A binder for this site on an iron-sulfur cluster assembly protein from Gammaproteobacteria must cover a chemically mixed surface, much of it loop. Greasy side chains lie among charges and backbone groups, and any polar atom shielded from water needs a new partner.

Target sequence: MATVTEELVMETLNGIKDPELDHSLVELGLIREIDIDDDRVHVEVQLTTPHCPFAALIERNIREALMALDGVNQVTINRPCLGDA

Starting minibinder, 93 residues: SKRMLIRQLRILRNILERFIRRAERLARERRASRDIRDEIRRLRRRFERLRRLVDEAAGGRARRFSDRRLRRIHDELVDVIARILMALDILEQ

Predicted starting complex, target first:
Amino acid sequence: MATVTEELVMETLNGIKDPELDHSLVELGLIREIDIDDDRVHVEVQLTTPHCPFAALIERNIREALMALDGVNQVTINRPCLGDA
Amino acid sequence: SKRMLIRQLRILRNILERFIRRAERLARERRASRDIRDEIRRLRRRFERLRRLVDEAAGGRARRFSDRRLRRIHDELVDVIARILMALDILEQ
Repeated sequence: MATVTEELVMETLNGIKDPELDHSLVELGLIREIDIDDDRVHVEVQLTTPHCPFAALIERNIREALMALDGVNQVTINRPCLGDA
Repeated sequence: SKRMLIRQLRILRNILERFIRRAERLARERRASRDIRDEIRRLRRRFERLRRLVDEAAGGRARRFSDRRLRRIHDELVDVIARILMALDILEQ
């Protein structure tokens, strides 16, 4: 059975661009956390826009790309809110 | 790593400058309201402060910046980008 690694997940996410910034999520530093538990992958992503249409698209692209990896059966995505300093 | 964080900061700095320049140009062309012009001016001032920090960190003084401070600069750049995109949304209607 294939074993998913953080390196493979990051490489996969580097192929996903933020449509407003035209750079990958990895290049922008928007991937905050990756947790892998066997066949389950959790991703925390920081979004550049407060508005839903691009957020939903980015989230769907992440889910589809990671679900396509051998050894991944579940993907969860969290979008932590930016706090005031 | 600090090197990766600094690379990310440089990318965000460049993106944000392009968006701010575009917003300033459109605000002039469209005769935007005082409220929008003031917001863009405030965002420009925030960006200029952040840009000086990014330039310092990338210009060989990275040791003076903790990873935590670099991440906070990154968070602030992302916030300014979000706000300038909202302004652009209004201007481009």

All structures and outcomes here are computed by a prediction model, and real binding may differ.

The binder meets the target with helix 1 and helix 3. Every edit is in the binder, and each variant is compared with the parent, the best design so far.

## Variant 1

Problem: What follows from A to Q at position 82 and L to Q at position 85, both in helix 3?

Solution: Predicted binding is improved, and this variant becomes the parent. Binder Q82 rests against target T48, which alanine only grazed. Binder Q85 gives up leucine's contact with target E20 to lie against T48 and P50, hydrogen bonding to T48. Glutamine's reach and polar tip probably suit this loop, though the edits share the credit.

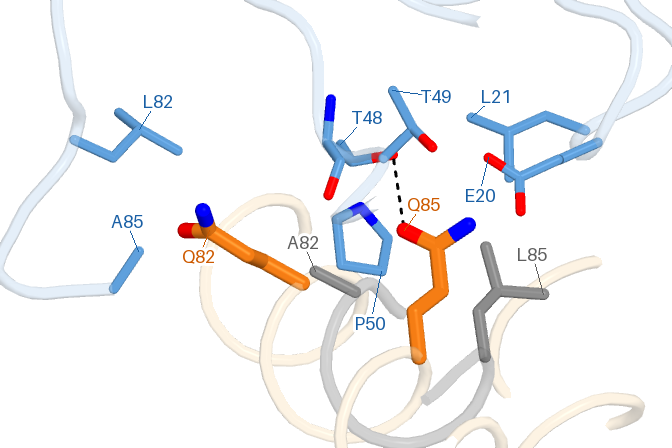
Positions 82 and 85 change to Q near target T48 and P50, with old side chains gray, new ones orange and target residues blue. In every panel, a dashed line is a polar contact in that particular model; only those that persist from model to model count as bonds in the text.

## Variant 2

Problem: How does the parent respond to F to K at position 19, in helix 1, and Q to T at position 82?

Solution: The variant ranks far lower. Binder F19 lay against target L21, whereas lysine only brushes L21 and E20. Binder T82 gains a hydrogen bond to the target's T48 backbone, but binder Q85 loses its hold on T48. Either loss could outweigh the new bond.

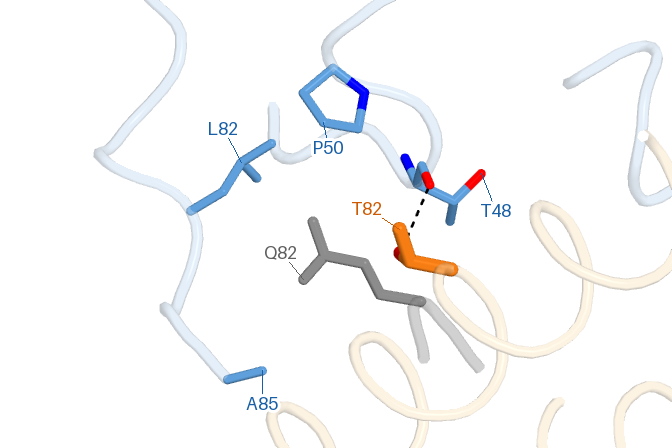
Q to T at position 82, beside target T48 and P50.

## Variant 3

Problem: What comes of V to A at position 78 and M to L at position 86, both in helix 3?

Solution: Predicted binding is greatly reduced. Binder V78 sat against target Q46 and L82, while alanine hardly reaches Q46 or L30. Binder L86 loses methionine's faint contact with target P50. The smaller side chain at 78 may leave a gap, but it is not tested alone.

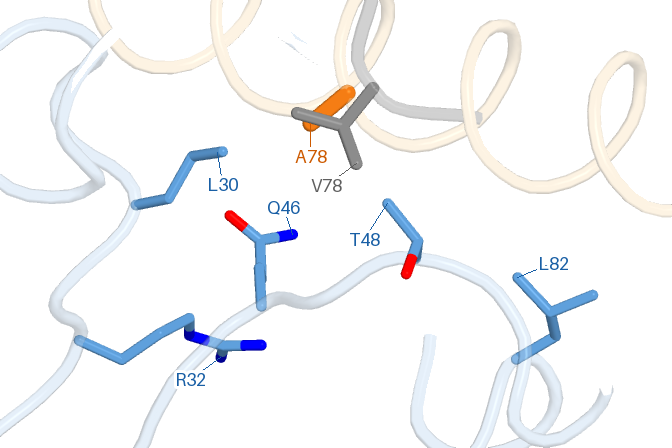
V to A at position 78, near target L30, Q46 and L82.

## Variant 4

Problem: Where do Q to W at position 8, in helix 1, and Q to Y at position 85 leave the design?

Solution: It ranks far lower, and the model cannot place it reliably. In the parent, binder Q8 hydrogen bonds to the target's V26 backbone and lies against L28 and G29, while binder Q85 bonds to target T48. Large rings may fit these polar contacts poorly.

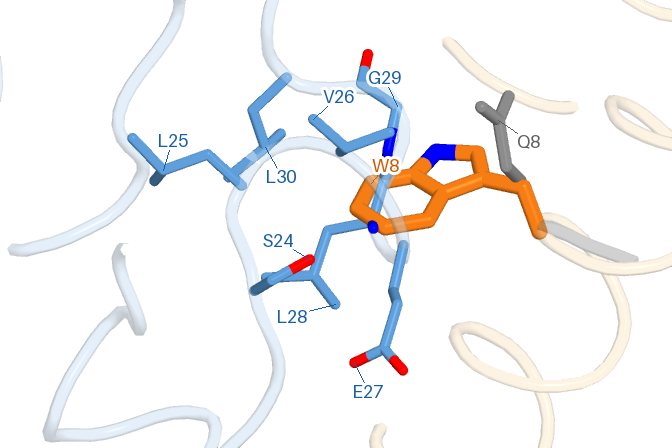
Q to W at position 8, overlaid on the parent's pose near target V26, L28 and G29.

## Variant 5

Problem: What is the effect of Q to Y at position 82 and Q to F at position 85?

Solution: Predicted binding is reduced. Binder Y82 spreads from target T48 to T49, P50 and L82. Binder F85 adds target E20 and L21, and binder D89 meets target H51. However, phenylalanine cannot make glutamine's hydrogen bond to T48, and broader contact apparently fails to compensate.

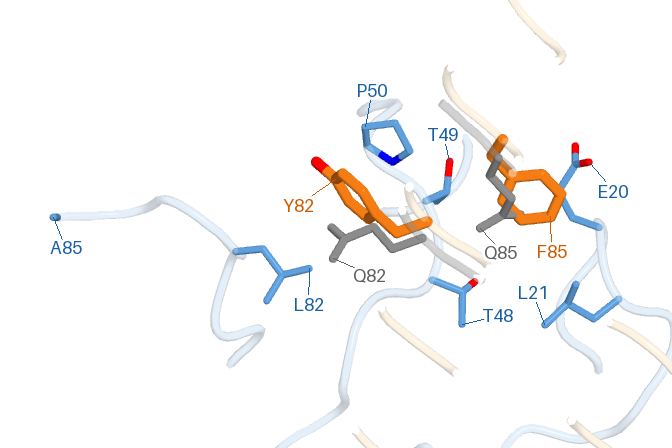
Y at position 82 and F at position 85, near target E20, L21, T48 and P50.

## Variant 6

Problem: How do L to M at position 12 and F to Y at position 19 affect helix 1?

Solution: The design ranks far below the parent. Binder M12 loosens leucine's contact with target L28. Binder Y19 stays against target L21 and hydrogen bonds to the E20 backbone. On helix 3, M86 gains target P50, but Q85 lets go of target T48, suggesting a costly shift across the interface.

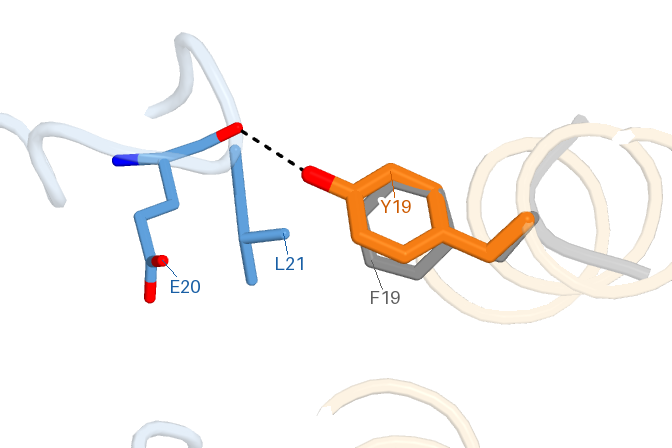
F to Y at position 19, beside target E20 and L21.

## Variant 7

Problem: What happens with Q to E at position 8 and H to R at position 74, in helix 3?

Solution: Predicted binding is sharply reduced, with no trustworthy placement of the binder. The parent's Q8 and H74 hydrogen bond to the target backbone at V26 and L28, respectively, and both touch G29. Glutamate lacks glutamine's hydrogen bond donor, and arginine may be repelled by target R32.

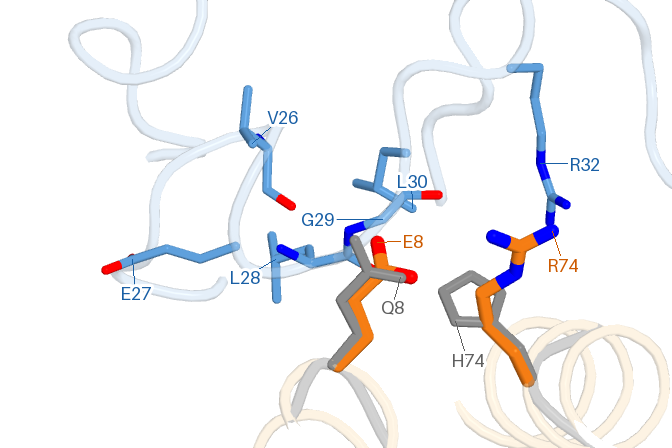
E at position 8 and R at position 74, overlaid on the parent's pose near target V26, L28 and R32.

## Variant 8

Problem: How does the design fare with R to E at position 69, in helix 3, and Q to L at position 85?

Solution: It ranks lower. Neither side chain at 69 keeps contact with the target. Binder L85 returns to target E20, abandoning P50 and the hydrogen bond to T48, which may explain the decline. The salt bridge from binder D75 to target R32 also disappears.

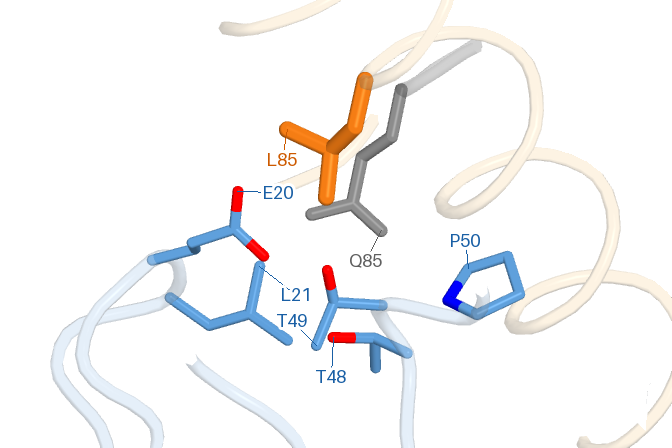
Q to L at position 85, among target E20, T48 and P50.

## Variant 9

Problem: What results from L to V at position 12 and I to F at position 15, both in helix 1?

Solution: The ranking is much lower, and the binder's placement becomes uncertain. In the parent, binder L12 meets target L28, and binder I15 meets target L21. Both replacements remain hydrophobic, so shape may matter, perhaps through crowding by the ring at 15.

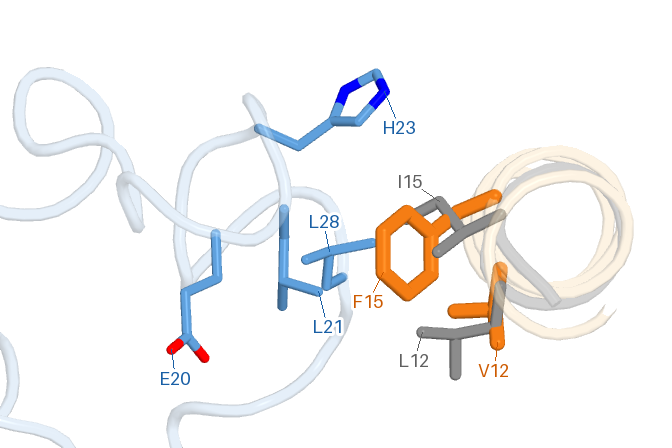
V at position 12 and F at position 15, near target L21 and L28.

## Variant 10

Problem: What do I to V at position 15 and Q to N at position 82 do?

Solution: Predicted binding is greatly reduced. Each side chain loses a carbon, yet binder V15 still meets target L21, and binder N82 keeps target T48 while adding target L82. Binder Q85 even gains a hydrogen bond to target E20. These contacts do not explain the drop.

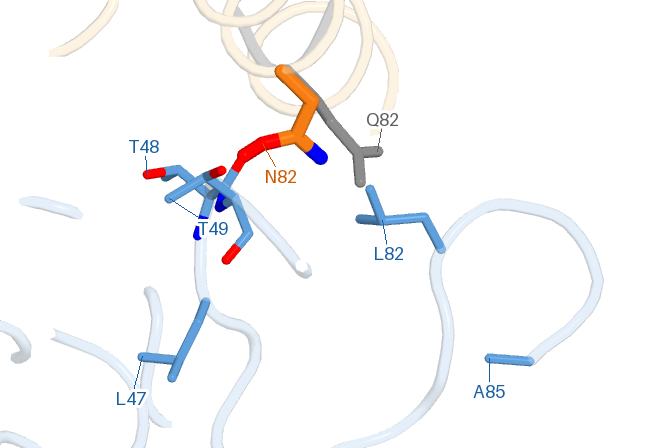
Q to N at position 82, near target T48 and L82.

## Variant 11

Problem: How do Q to T at position 8 and D to Y at position 75, in helix 3, compare with the parent?

Solution: Predicted binding is essentially unchanged, and the parent stays. Binder T8 keeps target L28 and hydrogen bonds to the backbone of E27 instead of V26. Binder Y75 forfeits the salt bridge to target R32. Binder I11 leaves target E27, while binder D89 gains target H51. The bridge seems dispensable here, unless gains mask its loss.

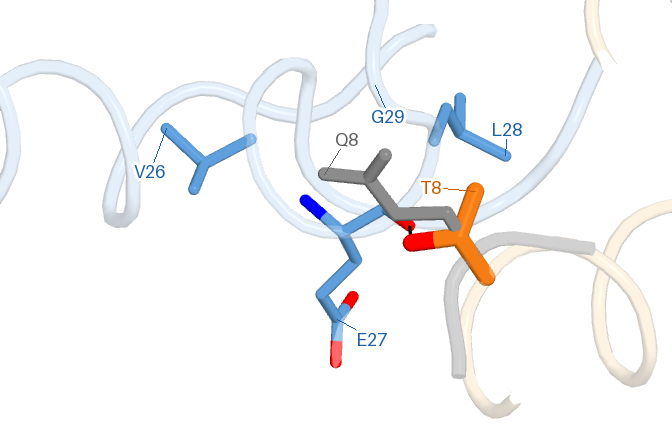
Q to T at position 8, beside target V26, E27 and L28.

## Variant 12

Problem: What follows from F to H at position 19 and H to R at position 74?

Solution: This variant ranks much lower. Binder H19 scarcely reaches target L21, which phenylalanine covered. Binder R74 keeps target G29 but loses the L28 backbone bond and brings positive charge near R32. Binder V78 trades target Q46 for L30, and binder Q8 and Q85 loosen from target L28 and T48, respectively. Both edits plausibly contribute.

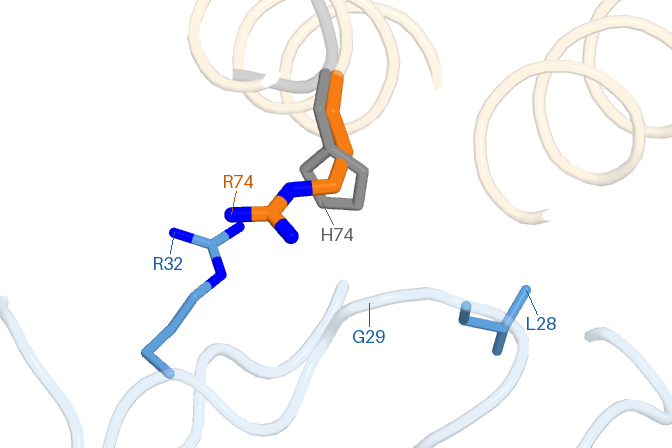
H to R at position 74, near target L28, G29 and R32.

## Variant 13

Problem: What is the outcome of I to M at position 15 and R to M at position 18, both in helix 1?

Solution: Predicted binding is heavily reduced, and no dependable arrangement emerges. The parent's I15 rests against target L21, which its R18 only skims. Flexible methionine may replace branched isoleucine poorly, but the cause remains open.

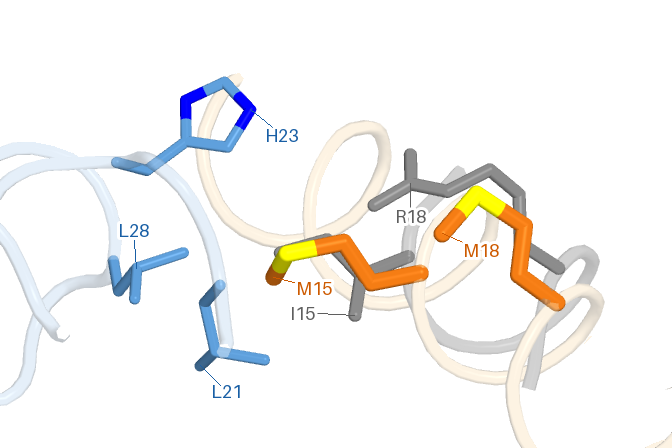
M at positions 15 and 18, near target L21 and H23.

## Variant 14

Problem: How does the design take L to G at position 12 and D to H at position 89, in helix 3?

Solution: It ranks about level with the parent, which is kept. Binder G12 all but loses target L28, but binder I11 and I15 now reach that leucine, perhaps compensating. Binder H89 lies against target P50, where aspartate only grazed H51, and binder V78 gains target L30.

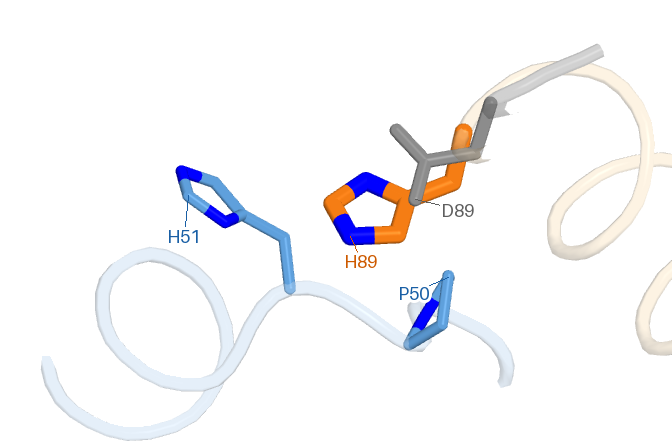
D to H at position 89, beside target P50 and H51.

## Variant 15

Problem: What comes of pairing Q to T at position 82 with Q to L at position 85?

Solution: Predicted binding is reduced. Binder T82 again bonds to the target's T48 backbone, but binder L85 loses glutamine's hydrogen bond and only skims the loops. Binder D89 gains target H51, while binder D75 loses its bridge to target R32. The bond from 82 seems no substitute for the one from 85.

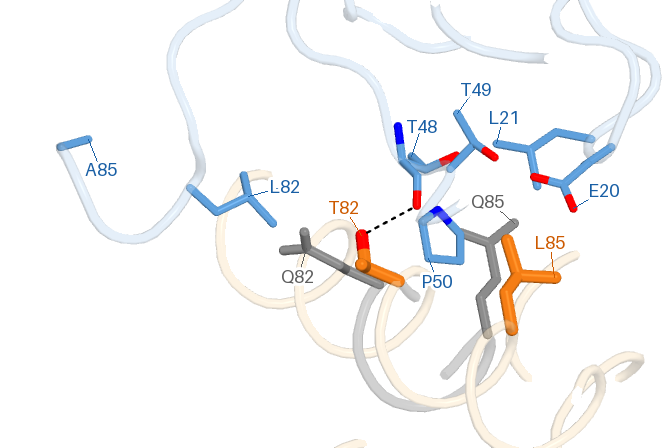
T at position 82 and L at position 85, near target T48 and P50.

## Variant 16

Problem: What about Q to K at position 82 with Q to L at position 85?

Solution: The variant ranks lower. Binder K82 keeps target T48, while binder L85 retains only target P50. Binder M86 and D89 gain target P50 and H51, respectively. As in the other variants that replace Q85, the missing hydrogen bond to T48 is a likely cost.

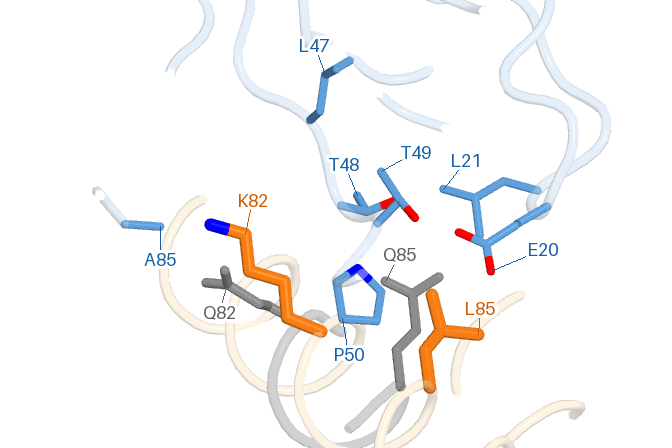
K at position 82 and L at position 85, near target T48 and P50.

## Variant 17

Problem: What happens with I to V at position 81 and D to S at position 89, both in helix 3?

Solution: Predicted binding is improved, making this the new parent. Binder V81 keeps target T48 and adds L21. Binder S89 only brushes target P50 and H51, much as aspartate brushed H51. Binder V78 gains target L30, and binder M86 settles against P50. Smaller side chains may let the helix sit closer, though neither edit is isolated.

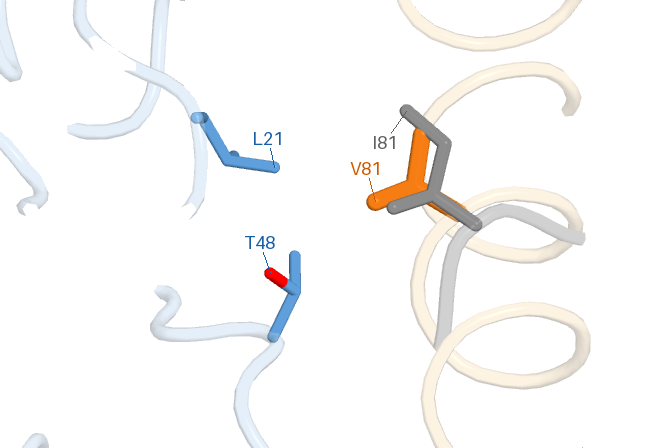
I to V at position 81, beside target L21 and T48.

## The resulting design

Variant 17 is the overall best, ranking far higher than the start with a confidently predicted interface. It carries forward V81, Q82, Q85 and S89.

Final sequence: SKRMLIRQLRILRNILERFIRRAERLARERRASRDIRDEIRRLRRRFERLRRLVDEAAGGRARRFSDRRLRRIHDELVDVVQRIQMALSILEQ

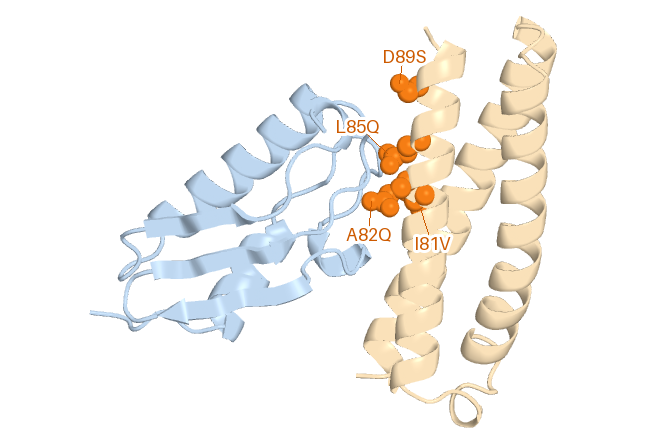
The final complex, with the target pale blue, the binder pale orange and side chains that differ from the start as orange spheres.

## What this target wants

The predictions favor polar side chains at the target's loops. Binder Q85 hydrogen bonds to target T48, and binder Q82 lies against T48 while bonding to the L47 backbone in the final design. Binder Q8 and H74 bond to the target backbone at V26 and L28. Threonine appears tolerable at position 8.

They also favor well-fitted hydrophobic side chains: binder I15, F19 and V81 around target L21, binder V78 against target L30 and Q46, and binder M86 against target P50. Binder L12 and the salt bridge from D75 look less essential.

Since all edits came in pairs, the cautions are inferences. The predictions discourage leucine or aromatic rings at binder position 85, tryptophan or glutamate at 8, arginine at 74, alanine at 78, and replacing I15, F19 or Q82. Added contact alone does not reliably improve predicted binding, especially when the hydrogen bond from binder Q85 to target T48 is lost.